Nanobody replacements against a dynein light chain

The target is a dynein light chain from Eucestoda.

Target sequence: MSSHQHNRCHGKKGSNDPCDVRAKFVSKDLHEKNETLFLEVVQTACQLYDDLVDLSTAIKQTMDEKYGPTWHVVVGPNFASHIMHEKNAFAHIKCNNLSFLIYKYG

Starting nanobody, numbered sequentially along its chain: EVQLVESGGGLVQPGGSLRLSCAASGFGMPFYTISWVRQAPGKGLEWIGRIRMMGNTYYNPSLKSLVTISRDNSKNTLYLQMNSLRAEDTATYYCARYDFYTNKFDYWGQGTTVTVSS

Co-folded model of the target and the binder:
């Protein structure tokens, strides 16, 4: 249970610290060199968007461009999943009380 | 289509300041590492600095005190602030997108020219 971070750092003003959005892996099948990038993509999306459709769309489009299609993204506060994914192409990440399932198949 | 377009160059007197812009289209700039690079007439490319996805900036140590890189995510635009300009800062200034997968710059702008002269 680790839910420390809050989104919404578009405030103007003196302090910069509250803009640290933190994402953490719940589970993964990734090359080690790619782990930071996945966390940073999720964190960046969370800094830019609140809406679940925007979050999933931005992440999916970014992953398709960076690594080639076909990536799938599921976002929500709570879900169970059982999916098939390509080797080294799966991440389950928590950020801002949301879970992000990001994987390549197809 | 991915594009980077620099602007804001021109003639400036020694000691002056100038802010360059790099407008991106066709991709979400906050999701990428973007660098500023310059080329003085008759010289090779000189790396100025970069901004990473999470907003961290890194600078060429020889230029660190003279430049600041910033980004406006809502405008999909990167900036280079330059201060205390000298004749040696005369150059064409480019922004370039880093491709993490290939470890190369995959897209460059056409450049904007800065001339520092009396």
């Amino acid at each position: 249970m680790s839910s420390h971070q809050h989104n919404r750092c578009h405030g103007k003003k003196g302090s910069n610290d509250p803009c640290d959005v933190r994402a953490k892996f719940v589970s993964k099948d990734l090359h080690e060199k790619n782990e930071t990038l996945f966390l940073e993509v999720v964190q960046t999306a969370c800094q830019l968007y609140d809406d679940l459709v925007d979050l999933s769309t931005a992440i999916k489009q970014t992953m398709d461009e960076k690594y080639g299609p076909t990536w799938h993204v599921v976002v929500g506060p709570n879900f169970a999943s059982h999916i098939m994914h390509e080797k080294n192409a799966f991440a389950h990440i928590k950020c801002n009380n949301l879970s992000f399932l990001i994987y390549k198949y197809g | 289509e991915v594009q980077l377009v620099e602007s804001g160059g021109g003639l400036v007197q020694p000691g002056g300041s100038l802010r360059l812009s790099c407008a991106a289209s066709g991709f979400g700039m906050p999701f990428y590492t973007i660098s500023w690079v310059r080329q003085a007439p008759g010289k090779g490319l000189e790396w100025i600095g970069r901004i990473r996805m999470m907003g961290n900036t890194y600078y060429n140590p020889s230029l660190k005190s003279l430049v600041t890189i910033s980004r406006d995510n809502s405008k999909n635009t990167l900036y280079l602030q330059m201060n205390s300009l000298r004749a040696e800062d005369t150059a064409t200034y480019y922004c370039a997108r880093y491709d993490f997968y290939t470890n190369k710059f995959d897209y460059w702008g056409q450049g904007t020219t800065v001339t520092v002269s009396s």

All structures and binding outcomes described here are computed predictions, and none comes from an experiment.

What happens on changing the binder's glycine 28 to arginine, at a CDR1 position with no lasting target contact? Predicted binding is much stronger, and this candidate becomes the template, the design on which further replacements are made. Arg28 hydrogen bonds to the target's Ser2, Tyr49 and Gln61 and rests against Ala58. The pose shifts, and the salt bridge from binder Arg97 to target Glu65 is lost. The long, polar side chain probably helps by reaching partners that glycine cannot.

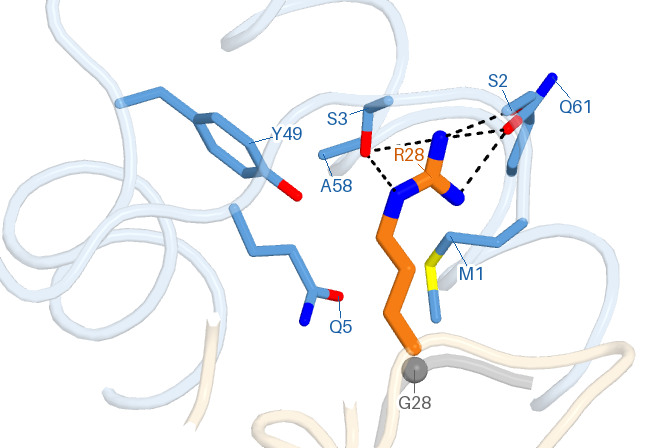
Glycine 28 to arginine, with the old residue gray, the new side chain orange and target residues, including Ser2, Tyr49, Ala58 and Gln61, blue. Each close-up shows one of several predicted models, with close polar atoms joined by dashes; some don't hold up in repeat predictions, and the text doesn't count them.

What about methionine 54 to tyrosine, in CDR2, where the methionine lies against the target's Glu40 and Gln43? The candidate is predicted to bind much more weakly, so the template stays. Tyr54 keeps both contacts and adds a hydrogen bond to Gln43, while binder Arg97 regains its salt bridge. These contacts do not explain the loss, though a rigid ring may suit the site less than a flexible chain does.

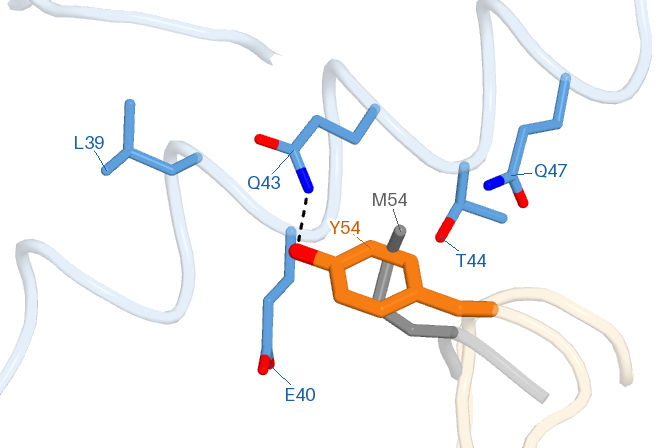
Methionine 54 to tyrosine, beside target Glu40, Gln43 and Thr44.

How does the binder fare with proline 30 to alanine and arginine 52 to alanine? In CDR1, Pro30 leans on target Leu48, and in CDR2, Arg52 forms a salt bridge with target Glu40. Predicted affinity is lower, and neither replacement is kept. Ala30 only grazes target Thr44 and Leu48, and Ala52 has no stable partner, although the binder's Arg97 bridge returns. Reduced nonpolar contact, the missing charge pair or both could be responsible.

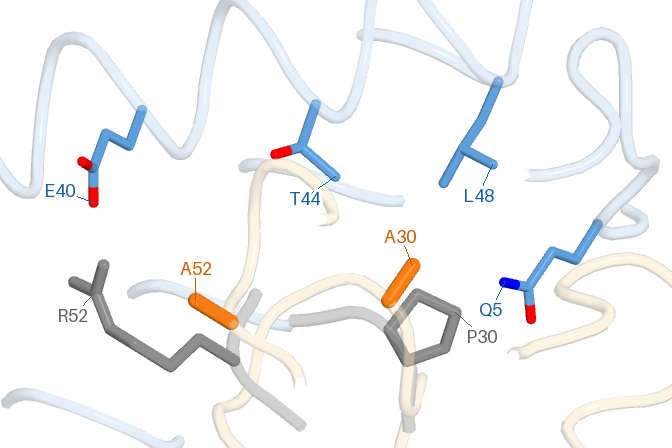
Proline 30 to alanine and arginine 52 to alanine, with target Glu40, Thr44 and Leu48.

What comes of pairing tyrosine 32 to tryptophan with tyrosine 101 to glutamate? Tyr32, in CDR1, hydrogen bonds to target Glu65 and sits against Lys66, while Tyr101, in CDR3, just brushes target Asn34. This candidate is expected to be a stronger binder and becomes the template. Trp32 lies against target Glu65 and Lys66, and Glu101 meets target Tyr67. The broader tryptophan ring may cover the carbon stretches of its charged neighbours better, but the gain cannot be assigned to either replacement alone.

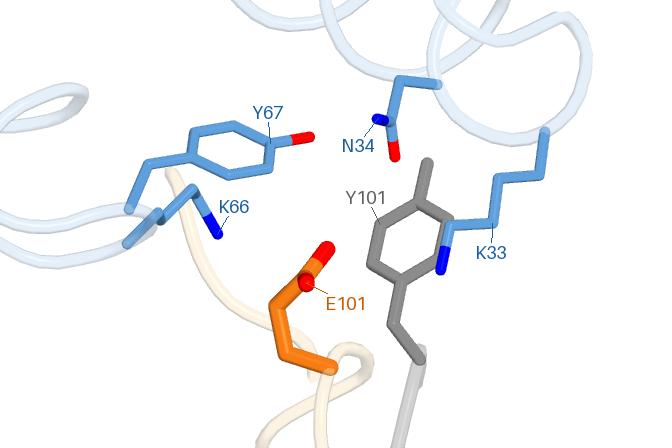
Tyrosine 101 to glutamate, with the old binder laid onto the new pose, near target Asn34, Lys66 and Tyr67.

What is the effect of glycine 26 to glutamate, at a CDR1 position that only skims target Glu65? Predicted binding is about the same, and the template keeps its glycine. Glu26 makes the same faint contact, which suggests that it lies too far toward the edge of the interface for its charge to matter.

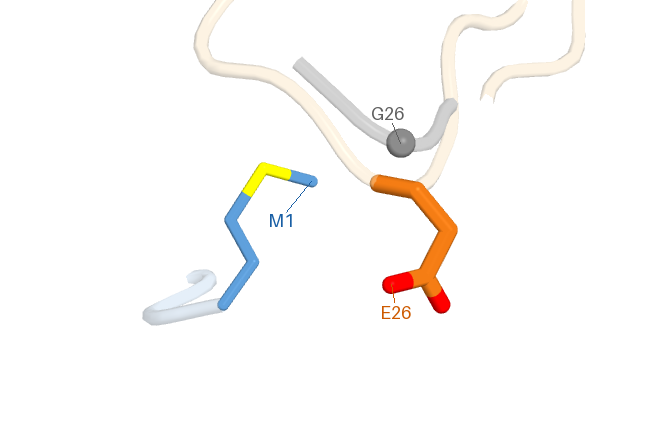
Glycine 26 to glutamate, with target Met1.

What follows from phenylalanine 31 to asparagine? This CDR1 ring sits among the target's Val41, Thr44, Ala45, Leu48, Tyr49, Ala58 and Thr62, and the residue also makes a backbone hydrogen bond to target Lys66. Predicted affinity is much lower, and Phe31 stays. The candidate cannot be placed reliably on the target, so its contacts are unknown. A small, polar amide is probably a poor substitute for a ring in this largely nonpolar pocket between helices.

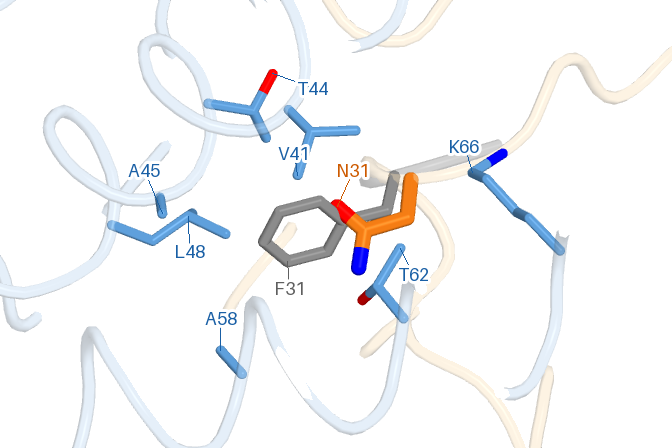
Phenylalanine 31 to asparagine, with the variant laid onto the earlier design's pose, among target Val41, Ala45, Leu48 and Thr62.

How do methionine 54 to leucine and asparagine 56 to serine work together in CDR2? Met54 touches target Glu40 and Gln43, whereas Asn56 has no consistent contact. The candidate is predicted to bind more tightly, and both replacements enter the template. Leu54 keeps the methionine's partners and adds target Thr44, which binder Met53 gives up. Ser56 remains unengaged. Leucine's branched shape may fit the helix surface more closely, although a contribution from the serine cannot be excluded.

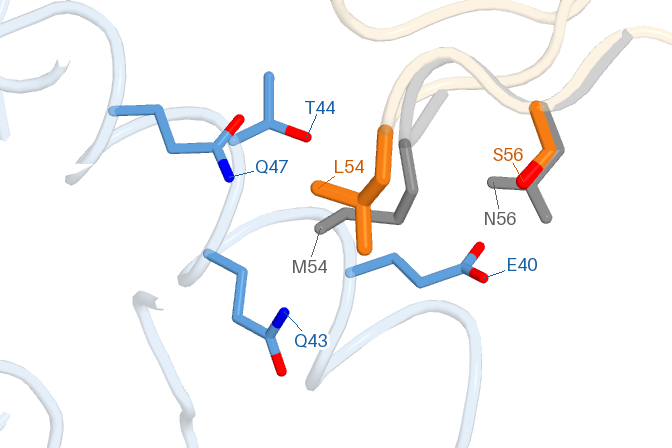
Methionine 54 to leucine and asparagine 56 to serine, with target Glu40, Gln43 and Thr44.

What if arginine 28 to methionine accompanies tryptophan 32 to tyrosine? In this template, Arg28 hydrogen bonds to target Tyr49 and Gln61 and touches Ala58, while Trp32 covers target Glu65 and Lys66. Predicted binding is weaker, so the pair is dropped. Met28 retains only Ala58, and Tyr32 only Lys66. Binder Phe31 also loses target Tyr49, while the binder's Arg97 bridge returns. The missing hydrogen bonds and the smaller ring may both contribute.

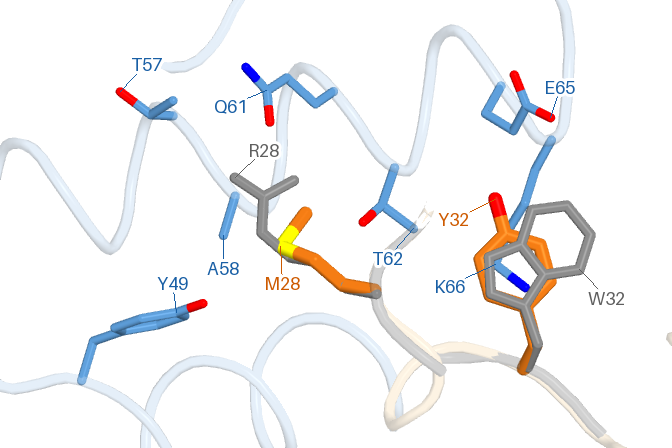
Arginine 28 to methionine and tryptophan 32 to tyrosine, with target Tyr49, Ala58, Gln61, Glu65 and Lys66.

Where does arginine 28 to leucine, combined with arginine 52 to tyrosine, leave the design? The first arginine engages target Tyr49, Gln61 and Ala58, and the second pairs with target Glu40. The result is expected to be a weaker binder, and the template is unchanged. Leu28 touches Ala58 without hydrogen bonding, and Tyr52 finds no regular partner. The binder's Arg97 bridge reappears, but apparently cannot make up for the polar interactions removed at these two positions.

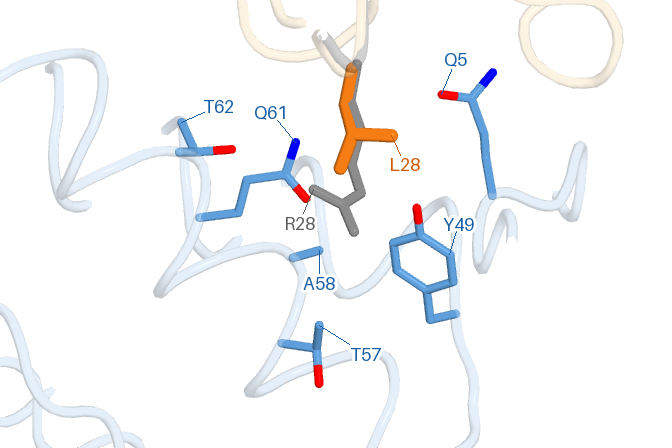
Arginine 28 to leucine, near target Tyr49, Ala58 and Gln61.

What does leucine 54 to threonine do, given that the leucine rests on target Glu40, Gln43 and Thr44? Predicted affinity is lower, and Leu54 is retained. Thr54 reaches only Glu40, although binder Met53 recovers its contact with Thr44. Threonine is shorter and more polar, and it probably covers too little of this helix. Together with the tyrosine result, this points to a preference for a medium-sized, nonpolar side chain.

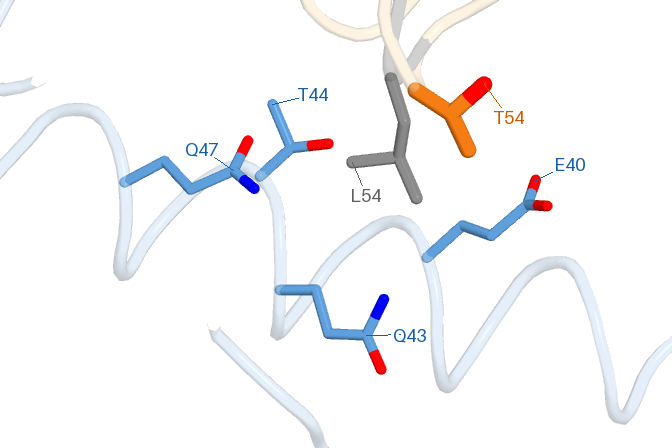
Leucine 54 to threonine, beside target Glu40, Gln43 and Thr44.

How about phenylalanine 31 to tyrosine with methionine 53 to isoleucine? Phe31 occupies the pocket around target Val41, Ala45 and Ala58, and Met53, in CDR2, lies along target Leu37, Glu40 and Val41. The candidate is predicted to bind far more weakly and is set aside. No dependable arrangement of the complex emerges. The pocket may not accommodate an added hydroxyl, or isoleucine's branching near the backbone may fit poorly, but the two effects cannot be separated.

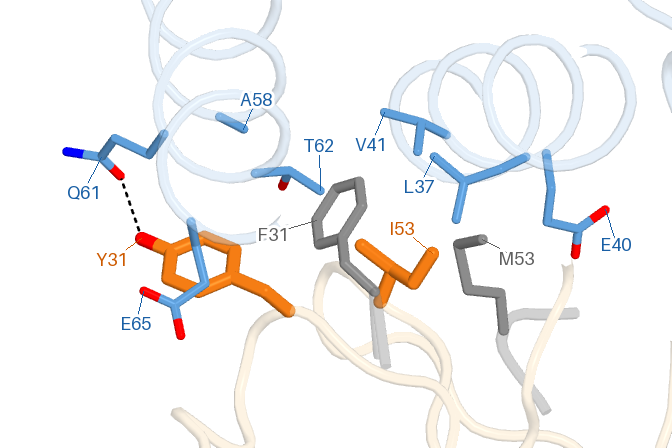
Phenylalanine 31 to tyrosine and methionine 53 to isoleucine, with target Leu37, Val41, Ala58 and Thr62.

What results from arginine 28 to glycine, which restores the starting residue where the arginine meets target Tyr49, Gln61 and Ala58? Predicted binding is weaker, and Arg28 stays. Gly28 merely brushes target Gln5, binder Phe31 loses target Tyr49, and the binder's Arg97 bridge forms again. This lone replacement supports the view that the arginine still contributes in the present template, probably through its reach and hydrogen bonds.

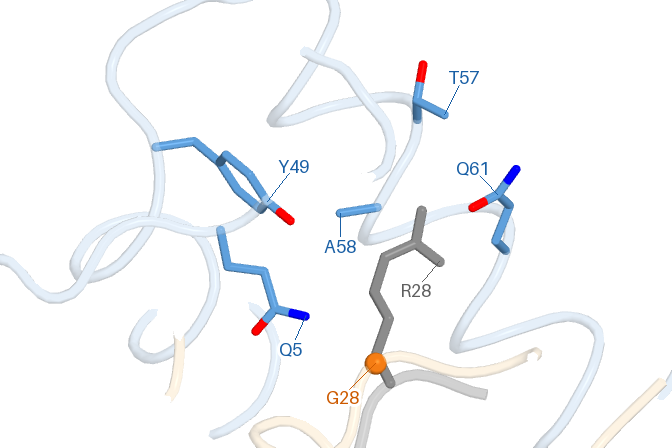
Arginine 28 to glycine, with target Gln5, Tyr49, Ala58 and Gln61.

How does the design respond to phenylalanine 100 to histidine, where the CDR3 ring sits against target Leu37? Predicted affinity is essentially unchanged, and the template keeps Phe100. His100 holds the same contact. Elsewhere, binder Arg28 picks up target Met1, and binder Leu54 loses target Glu40. A smaller, more polar ring seems to serve about as well here.

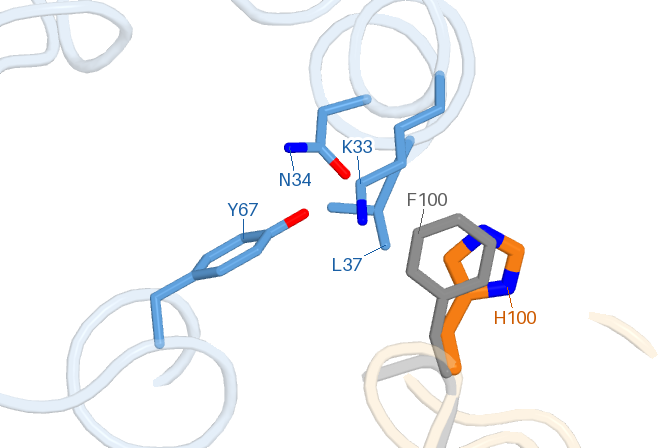
Phenylalanine 100 to histidine, near target Asn34, Leu37 and Tyr67.

What happens with glycine 26 to arginine, where the glycine has only a glancing contact with target Glu65? The candidate is expected to bind about as tightly as the template and is not adopted. Arg26 scarcely meets Glu65 and forms no salt bridge with it. Since neither charge makes a clear difference, this side chain probably stays mostly in solvent.

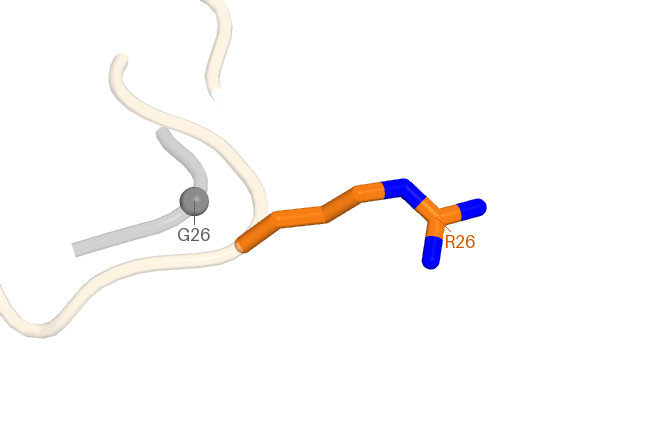
Glycine 26 to arginine, with no target residue close enough to be drawn.

What comes of arginine 28 to asparagine together with phenylalanine 31 to methionine? Arg28 bonds to target Tyr49 and Gln61 and touches Ala58, next to the pocket that Phe31 fills. Predicted binding is much weaker, and the template stands. Asn28 keeps only the Tyr49 hydrogen bond. Met31 retains target Val41, Thr44, Ala45, Thr62 and the backbone bond to Lys66, but loses Leu48, Tyr49 and Ala58. The binder's Arg97 bridge returns. Shorter reach at one position and incomplete filling at the other are both plausible causes.

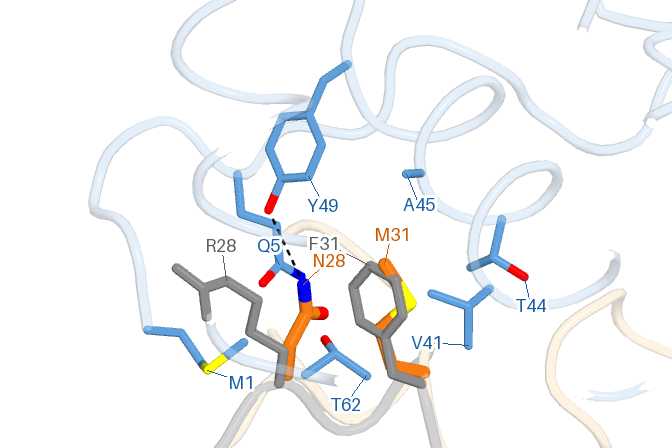
Phenylalanine 31 to methionine and arginine 28 to asparagine, with target Val41, Ala45, Tyr49 and Thr62.

And what of arginine 28 to tryptophan with phenylalanine 31 to tyrosine, replacing the same two residues, which share target Tyr49 and Ala58 as partners? Predicted affinity is far lower, so neither is carried forward. The binder's placement is too uncertain to show new contacts. Both candidates containing Tyr31 fare badly, which is consistent with a pocket that disfavors the hydroxyl, but each carries a second replacement that could also be responsible.

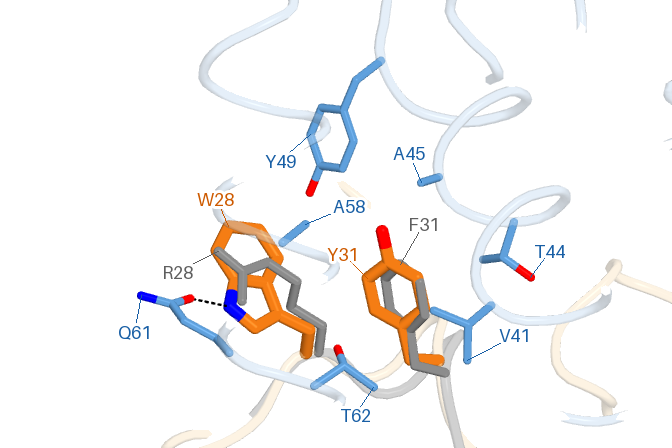
Phenylalanine 31 to tyrosine and arginine 28 to tryptophan, among target Val41, Tyr49, Ala58 and Gln61.

How does phenylalanine 31 to isoleucine fare alongside leucine 54 to threonine? Phe31 spans its pocket from target Val41 to Thr62, and Leu54 contacts target Glu40, Gln43 and Thr44. This candidate is expected to be a much weaker binder and is not kept. It has no trustworthy modelled position on the target. Thr54 alone already lowers predicted affinity, and the larger drop here suggests that isoleucine also fails to stand in for the flat ring.

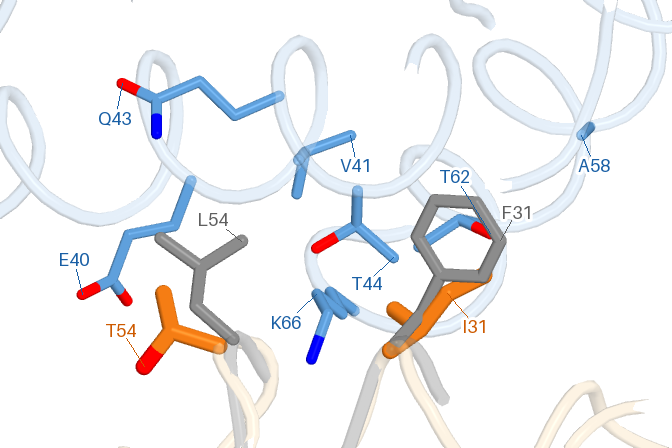
Phenylalanine 31 to isoleucine and leucine 54 to threonine, with the variant laid onto the earlier design's pose, near target Glu40, Val41, Thr44 and Ala58.

What does arginine 52 to tyrosine do by itself, at the site of the salt bridge to target Glu40? The candidate is predicted to bind more weakly, and Arg52 remains. Tyr52 makes no persistent contact with the target. With nothing else replaced, the likely cause is the lost charge pair, which neither tyrosine nor the earlier alanine can supply.

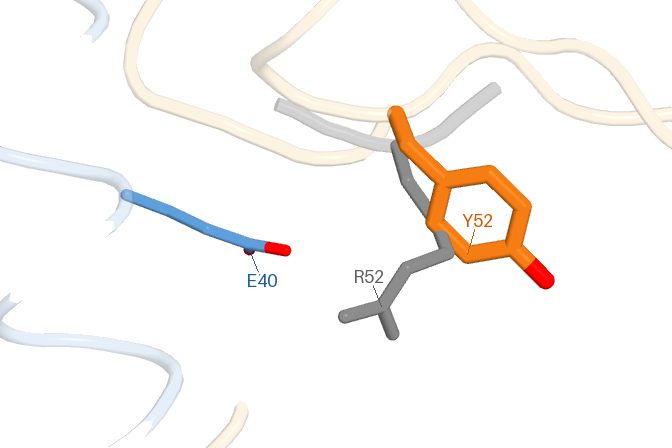
Arginine 52 to tyrosine, beside target Glu40.

The best design overall carries glycine 28 to arginine, tyrosine 32 to tryptophan, methionine 54 to leucine, asparagine 56 to serine and tyrosine 101 to glutamate. Its predicted binding is much stronger than that of the starting nanobody, and its interface is modelled with confidence.

Final sequence: EVQLVESGGGLVQPGGSLRLSCAASGFRMPFWTISWVRQAPGKGLEWIGRIRMLGSTYYNPSLKSLVTISRDNSKNTLYLQMNSLRAEDTATYYCARYDFETNKFDYWGQGTTVTVSS

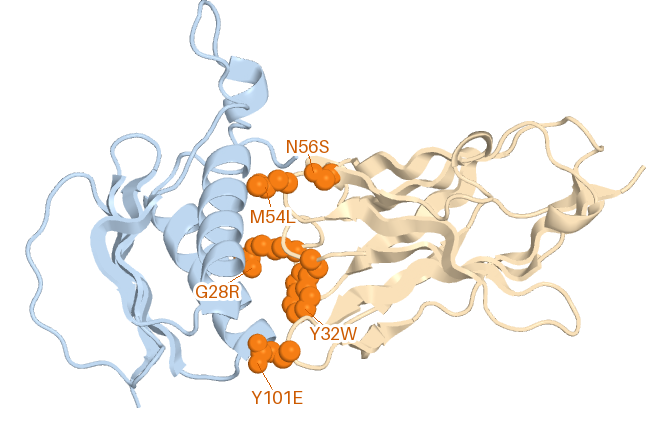
The whole final complex, with the target pale blue, the binder pale orange and the side chains that differ from the start as orange spheres.

What does this target want from a binder? The predictions favor a phenylalanine at binder position 31 to fill the pocket between the target's helices, an arginine at 28 to hydrogen bond with target Tyr49 and Gln61, and another arginine at 52 to pair with target Glu40. At binder position 54 they favor a medium-sized, nonpolar side chain such as leucine, which arrives together with Ser56. Trp32 and Glu101 are likewise favored as a pair, lying against target Glu65, Lys66 and Tyr67. The binder's Pro30, Met53, Phe100 and framework Asn73 complete the interface, with histidine tolerated at 100 and either charge at the peripheral position 26.

The predictions argue against replacing the binder's Phe31, giving up Arg28 or Arg52, or putting tyrosine or threonine at 54. They also give no reason to pursue the salt bridge from binder Arg97 to target Glu65, which recurs in candidates with weaker predicted binding and is absent from the best design.